# Editing a nanobody against a HigA2-like helix-turn-helix protein

The target is the HigA2-like helix-turn-helix domain-containing protein from Pseudomonadota.

Target sequence: MKNTKSVHITPVGGNVFLDLGFEPKEAALLKANSDRIISEKLAIKDSLMTELSVWIDTKKLKQAEAAEILGVTRPRVSDVINKKAFKFTIDALVDMLARTGKHVHLSVH

Starting nanobody, numbered sequentially like the target: QVQLQESGGGLVQPGGSLRLSCAASGSDFRNSPMGWYRQVPGKERELVATIFVFLSPDFADSARGRFTISRGNAKNTVYLQMNNLKPEDTAVYYCWSARFDGTYEETWGQGTQVTVSS

The two are predicted to dock like this:
């Protein structure tokens, strides 16, 4: 008798909820929901960073000038321009947008 | 792929108004900044107005107070309302959109002529 249930490996792109001991059906639902949330957060960060990047470009700001206005370091501005999403929270990006001096508007559908 | 088509240009007397439209196709523009540039022959294109996704719109000093920019209900159209037009506003007006997906990329329309003449 071969017991494959005693060995569980989570490969890249696997389901961590199986490793945590959830039943397969529930683990699949939890993973799908988790993946959706992660994807939505990344899309929001990308849009916020794009907004900041376009603002910097259309205002013809050097990175040092943008850093001063946004209240961050020059490397932080570079991280925005290069879309290093993992270095930012959504809150941090919204704070930077607010420091442009313009009104910030968010819509949710 | 992404295409921008301007309309609404024409001849108008000083003090008059025009409404330019930019119809976008081939992508979802809800998450892309868009805007308008203009060009007088022999000069560089100059920014007129930018409509952002999250920030309030921005305007060149020459347009501030006279022009407004908005998105249509379907978000595939951007409008530039130009009021109190002056001869100095005579130019070809270009719709513009920017995407930033690792590199800065721009899409331009073909342009629509605005002529302000007494």
């Amino acid at each position: 008798m071969k017991n494959t249930k005693s060995v569980h490996i989570t490969p890249v792109g696997g389901n961590v909820f199986l490793d945590l001991g959830f039943e397969p059906k529930e683990a699949a639902l939890l993973k799908a929901n988790s993946d959706r949330i992660i994807s939505e957060k990344l899309a929001i960060k990308d849009s916020l960073m794009t907004e900041l990047s376009v603002w910097i470009d259309t205002k013809k700001l050097k990175q040092a000038e943008a850093a001063e206005i946004l209240g961050v370091t020059r490397p932080r501005v570079s991280d925005v321009i290069n879309k290093k999403a993992f270095k930012f929270t959504i809150d941090a990006l919204v704070d930077m947008l607010a420091r442009t001096g313009k009104h910030v508007h968010l819509s949710v559908h | 792929q992404v295409q921008l088509q301007e309309s609404g240009g024409g001849l108008v007397q000083p003090g008059g108004s025009l409404r330019l439209s930019c119809a976008a196709s081939g992508s979802d523009f809800r998450n892309s900044p868009m805007g308008w540039y203009r060009q007088v022959p022999g000069k560089e294109r100059e920014l007129v107005a930018t409509i952002f996704v999250f920030l309030s719109p921005d305007f060149a000093d020459s347009a501030r107070g006279r022009f407004t920019i908005s998105r249509g209900n379907a978000k595939n159209t951007v409008y530039l309302q130009m009021n109190n037009l002056k001869p100095e506003d005579t130019a070809v007006y270009y719709c513009w959109s920017a995407r930033f997906d690792g590199t800065y990329e721009e899409t331009w329309g073909q342009g629509t002529q605005v002529t302000v003449s007494s």

Every structure and every outcome described here was computed by a model; none was measured in a laboratory.

## F52Y and F100R

The first design changed two aromatic residues. F52, in CDR2, packed on the target's E51, V54, W55 and K102. F100, in CDR3, packed on the target's T50, I81 and K83, and its backbone hydrogen-bonded to K83.

The pair was predicted to strengthen binding, and it became the working design. Y52 kept all four of the old packing contacts, while R100 gave up its predecessor's contacts for a salt bridge with the target's D46. That new pairing of opposite charges probably helped, though the two edits were not separated.

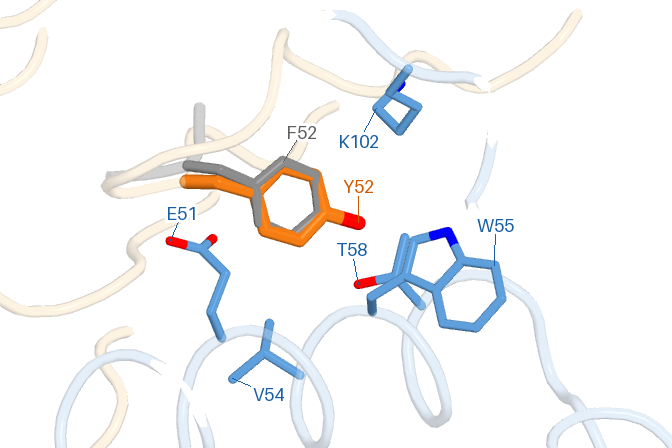
F52Y in close-up, with the old side chain gray, the new one orange and the target's E51, V54, W55, T58 and K102 blue. Throughout, dashed lines are the polar contacts of just the one model drawn; the text counts only contacts that most of the models share.

## P33M and S56I

P33, in CDR1, packed on the target's T50 and V54. S56, in CDR2, made hydrogen bonds through its backbone to K102 and H103. This design put a larger, greasy side chain at each position.

Predicted binding dropped sharply, and the working design stayed as it was. The model could not settle on a reliable placement for the variant, so there are no new contacts to read. One possibility is that the bulkier side chains did not fit where a proline and a small serine had, but which edit mattered more is unknown.

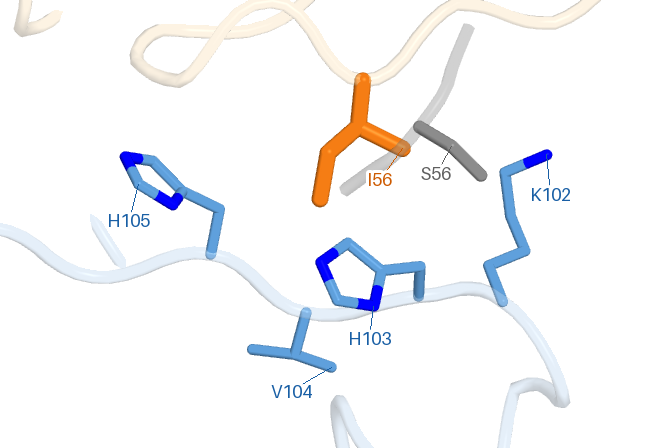
S56I, with the variant laid onto the earlier design's pose, near the target's K102, H103, V104 and H105.

## F54M and D58E

Both edits fell in CDR2 and kept the general character of the side chain. F54 packed on the target's S47, L48, E51, L97 and L106, and its backbone hydrogen-bonded to E51 and H105. D58 formed salt bridges with the target's K59 and K102 and packed on T58.

The predicted effect was close to nil, so the working design was kept. M54 lost only the packing on L97, and E58 held both salt bridges. Swapping one hydrophobic side chain for another, and one acid for another, seems to have preserved the essential chemistry.

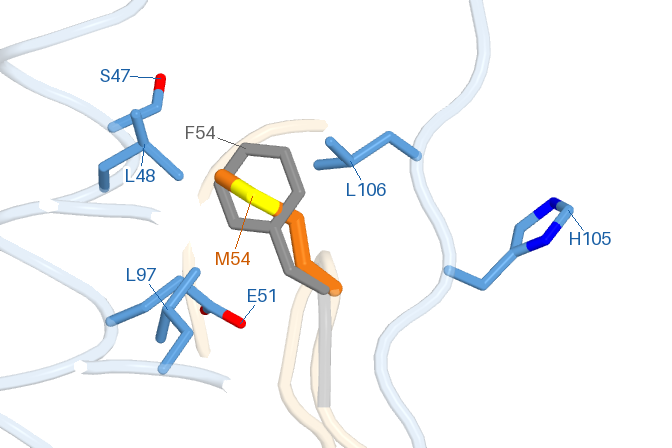
F54M beside the target's S47, L48, E51, L97, H105 and L106.

## F54N and S56Y

Here F54, with the same hydrophobic packing and backbone hydrogen bonds, became a polar asparagine. S56, held by backbone hydrogen bonds to the target's K102 and H103, became a large tyrosine.

The modelled interaction got much weaker, and the edits were dropped. Once more the variant had no dependable pose. Asparagine is a poor substitute for phenylalanine beside the target's L48, L97 and L106, which may explain part of the loss; the bulk of Y56 may explain some too.

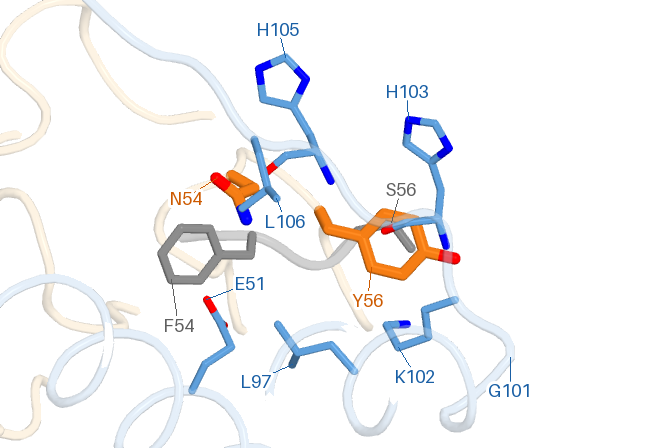
F54N and S56Y, with the variant laid onto the earlier design's pose, near the target's E51, L97, G101, K102, H103, H105 and L106.

## D101G and E106K

This design removed two negative charges from CDR3. D101 had no steady contact with the target, while E106 sat close to the target's D57, which carries the same charge.

A predicted gain followed, and the edits joined the working design. K106 formed a salt bridge with D57, turning a repulsion into an attraction, and the backbone of G101 hydrogen-bonded to the target's D46. The charge reversal is the plainest likely reason, but G101 may have contributed as well.

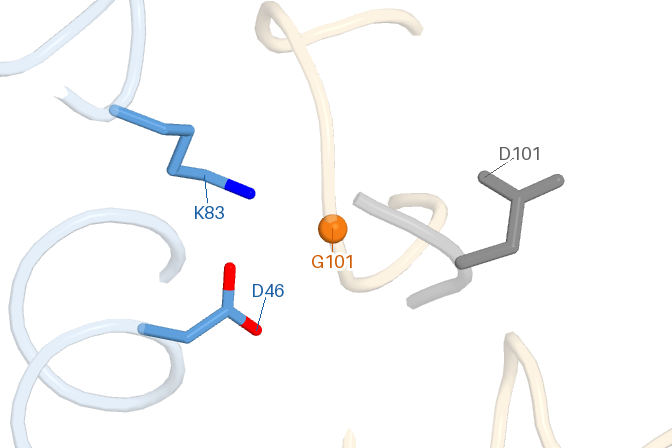
D101G near the target's D46 and K83.

## S32T, F54L and R99N

S32, in CDR1, made only slight contact with the target's T50. F54 still packed on S47, L48, E51, L97 and L106 and kept its backbone hydrogen bonds to E51 and H105. R99, in CDR3, lightly touched T50 and K83.

Together the three edits were predicted to boost binding, and they were carried forward. L54 kept the backbone hydrogen bonds but packed only on E51 and L106. N99 gained a backbone hydrogen bond to the target's K83, and T32 changed little. Removing a positive charge near K83 may have helped; the contacts do not show how the gain divides among the three.

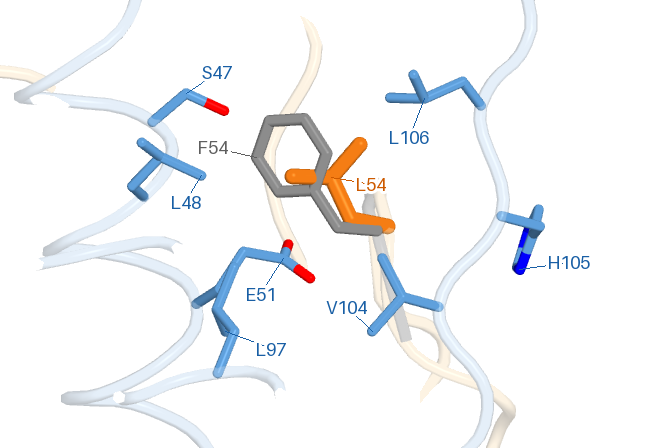
F54L beside the target's S47, L48, E51, L97, V104, H105 and L106.

## P57E, R100L and G102Y

P57, in CDR2, hydrogen-bonded through its backbone to the target's K102. R100 had a salt bridge with D46, a side-chain hydrogen bond to the backbone of A43, and packing on S47. G102, also in CDR3, brushed N82 and K83.

The design was predicted to weaken binding, so the working design stood. E57 kept only the backbone hydrogen bond, and Y102 touched the target as lightly as the glycine had. L100 packed on D46 and T50 but, being uncharged, could not replace the salt bridge. That is a likely cause, even though the binder's own R30 formed a new salt bridge with D46.

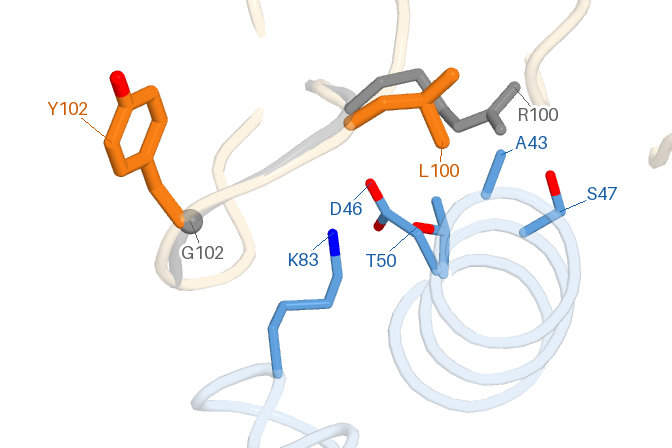
R100L and G102Y near the target's A43, D46, S47, T50 and K83.

## R30H, L55Q and G101A

R30, in CDR1, had no steady contact in the working design. L55, in CDR2, packed on the target's L97 and K102, with a backbone hydrogen bond to E51. G101 hydrogen-bonded through its backbone to D46.

The modelled interaction became weaker, and none of the edits was kept. Q55 held the old contacts and added side-chain hydrogen bonds to E51 and T100, yet this did not rescue the design. A101 lost the hydrogen bond to D46, and neighboring S56 lost hydrogen bonds to K102 and H103. Those losses may outweigh the gains, but no single edit can be blamed.

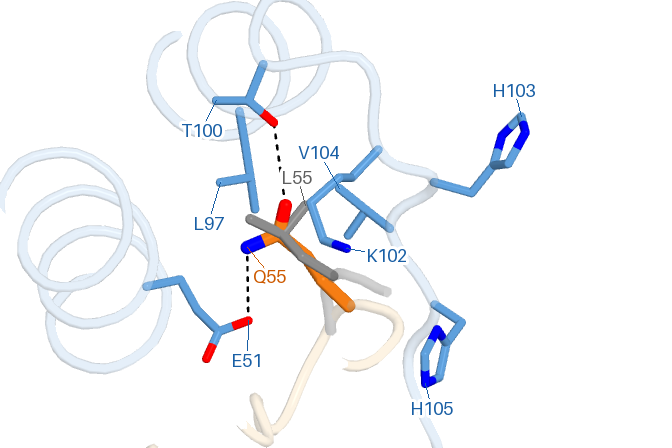
L55Q near the target's E51, L97, T100, K102, H103, V104 and H105.

## L54D and G102Y

L54 packed on the target's E51 and L106 and hydrogen-bonded through its backbone to E51 and H105. G102 lightly touched N82 and K83. The edits placed an acid at 54 and a large aromatic at 102.

Binding was predicted to diminish, and the working design was retained. D54 lost the packing and both hydrogen bonds, and it sat near the target's E51, a residue of like charge. Y102 made the same light contacts as before. Repulsion at 54 is the likelier reason, though Y102 cannot be excluded.

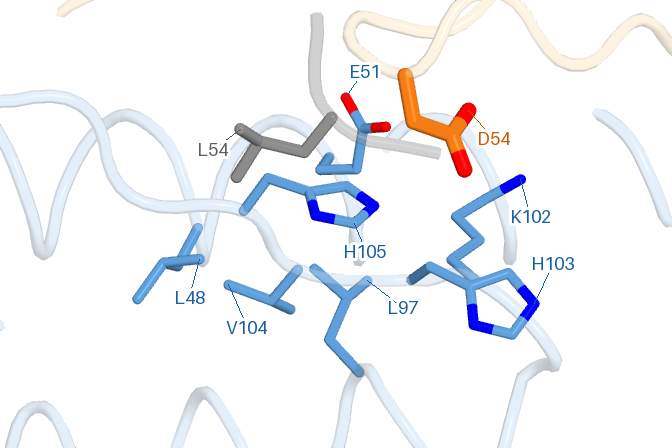
L54D near the target's L48, E51, L97, K102, H103, V104 and H105.

## T103S and Y104R

These neighbors lie in CDR3. T103 packed on and hydrogen-bonded to the target's N82. Y104 packed on S53, V54, D57 and I81, hydrogen-bonded to D57, and paired backbone to backbone with I81.

The predicted effect was negative, so neither edit was adopted. S103 was left with a slight touch on K83, and R104 with one on I81. Despite its positive charge, R104 formed no salt bridge with D57. Losing the tyrosine's broad aromatic packing probably hurt, but the two edits were tested together.

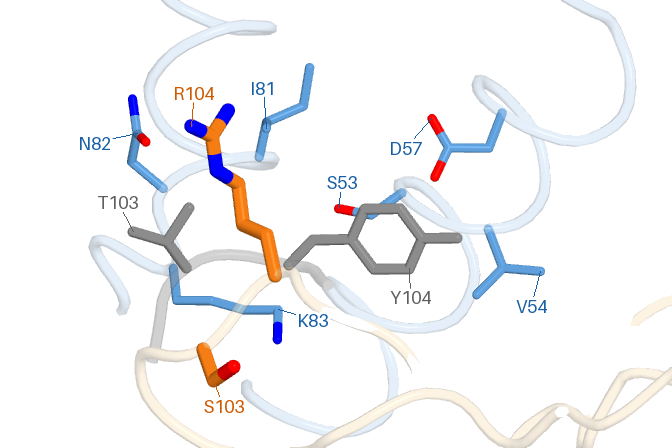
Y104R and T103S near the target's S53, V54, D57, I81, N82 and K83.

## P33S, L54D and Y104A

This design altered three contact residues at once. P33 packed on the target's T50, E51 and V54; L54 packed on E51 and L106; Y104 packed on S53, V54, D57 and I81 and hydrogen-bonded to D57.

A large predicted loss resulted, and the working design was unchanged. The model found no trustworthy pose for the variant. All three edits removed hydrophobic surface, and D54 also brought a negative charge toward E51, so a combined loss is plausible; their shares cannot be told apart.

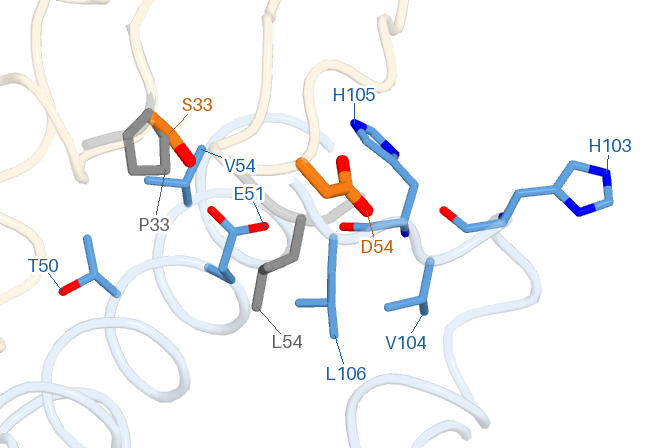
L54D and P33S, with the variant laid onto the earlier design's pose, near the target's T50, E51, V54, H103, V104, H105 and L106.

## L54T, S56G and R100E

L54 had its packing on the target's E51 and L106. S56 hydrogen-bonded to K102 through both side chain and backbone, and to H103 through its backbone. R100 had its salt bridge with D46. The edits made 54 polar, stripped the side chain from 56 and reversed the charge at 100.

Predicted binding fell severely, and the edits were discarded. The binder took up a different pose: T54 hydrogen-bonded to the target's D57, while G56 and E100 had no steady contact. An acid at 100 would be expected to repel D46, which may have helped to undo the original arrangement.

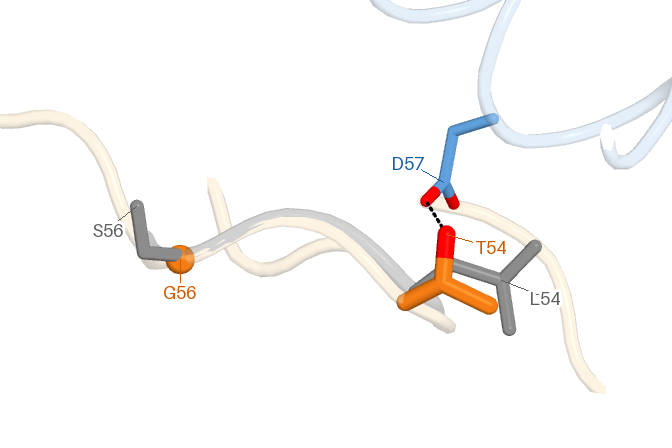
L54T and S56G, with the old binder laid onto the new pose, near the target's D57.

## A98Y and G102S

A98, in CDR3, lightly touched the target's T50 and V54, and G102 lightly touched N82 and K83. One edit introduced a large aromatic ring, the other a small polar side chain.

The design was predicted to weaken binding greatly, leaving the working design in place. Y98 did gain packing on T50, S53 and V54. However, the backbone hydrogen bonds from N99 to K83 and from G101 to D46 disappeared. The larger side chain may have displaced the loop, so that extra packing came at a cost elsewhere.

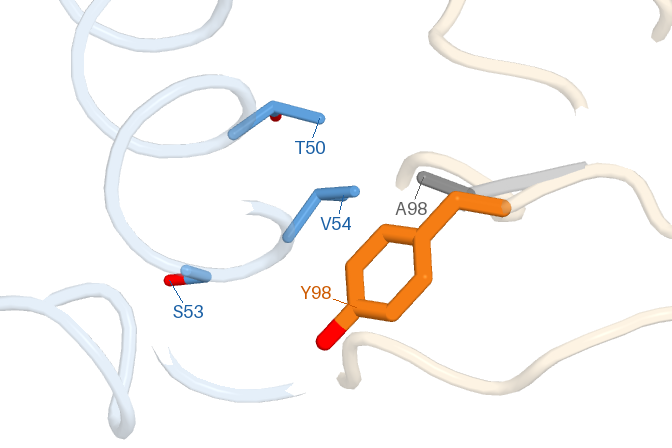
A98Y beside the target's T50, S53 and V54.

## T50F and Y52K

The binder's T50, at the edge of CDR2, touched the target's V54 and T58 only slightly. Y52 packed on E51, V54, W55 and K102.

The modelled interaction became far weaker, and the working design was not replaced. F50 packed on V54 and T58, but K52 lost its predecessor's packing and sat near K102, another positive charge. That repulsion, along with the lost aromatic ring, is a reasonable explanation, although F50 may also have disturbed the fit.

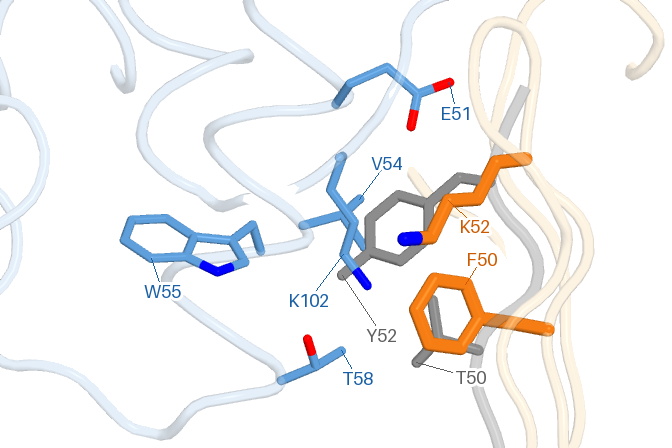
Y52K and T50F near the target's E51, V54, W55, T58 and K102.

## Y52L and G101R

Y52 was edited again, this time to a hydrophobic residue without a ring. Its partner edit replaced G101, whose backbone hydrogen-bonded to the target's D46, with a long, charged arginine.

This combination brought a predicted loss and was set aside. L52 packed only on E51, missing V54, W55 and K102, and R101 merely grazed D46 and K83. Leucine's smaller, non-aromatic side chain probably covered less of the target, but the lost G101 hydrogen bond could matter too.

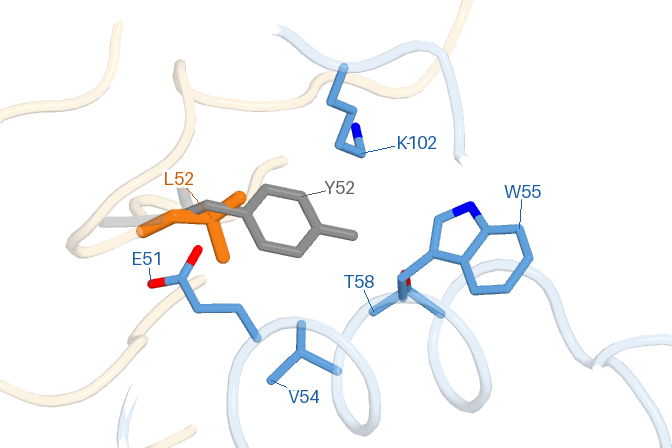
Y52L near the target's E51, V54, W55, T58 and K102.

## S56G and T103S

S56 hydrogen-bonded to the target's K102 through side chain and backbone, and to H103 through its backbone. T103 packed on and hydrogen-bonded to N82.

Predicted binding was essentially unchanged, and the working design was kept. G56 retained only the backbone hydrogen bond to K102. S103 preserved both contacts with N82, as its similar hydroxyl group would allow. The contacts lost at 56 had little visible effect on the prediction.

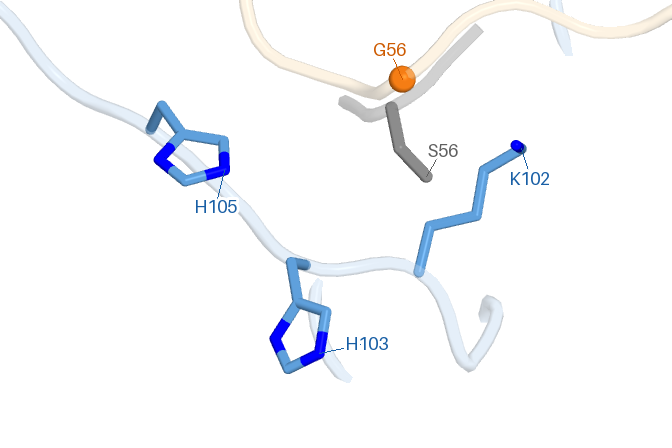
S56G near the target's K102, H103 and H105.

## The final design

The best design overall was the one that combined F52Y, F100R, D101G, E106K, S32T, F54L and R99N. It was predicted to bind far more strongly than the starting nanobody.

Final sequence: QVQLQESGGGLVQPGGSLRLSCAASGSDFRNTPMGWYRQVPGKERELVATIYVLLSPDFADSARGRFTISRGNAKNTVYLQMNNLKPEDTAVYYCWSANRGGTYEKTWGQGTQVTVSS

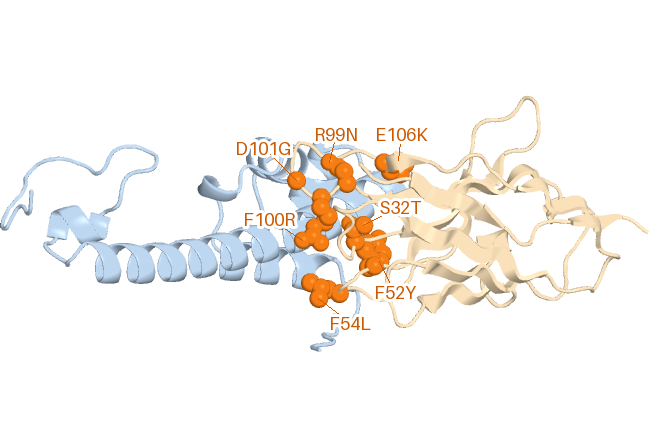
The whole final complex, with the target pale blue, the binder pale orange and the side chains that differ from the start shown as orange spheres.

## What this target wants from a binder

The predictions favor a CDR2 that is hydrophobic at its center. Position 54 suited F, M or L near the target's L106, while N, D and T appeared only in losing designs. Position 52 favored an aromatic residue over K or L against E51, V54, W55 and K102. Position 56 tolerated S or G, but the designs with bulky I or Y there failed. An acid at 58 suited the target's K59 and K102.

In CDR3, charge should complement the target: a positive residue at 100 faces D46, and one at 106 faces D57. Y104 is worth keeping for its packing and its hydrogen bond to D57. Glycine is the safer choice at 101 and 102, since larger replacements there appeared only in losing designs. P33, in CDR1, also looks best left alone.

The things to avoid are like charges facing E51, D46, D57 or K102, and added bulk where the fit is already close, as at 98. Most edits were tested in combination, so these are leanings of the model, not settled rules for each position.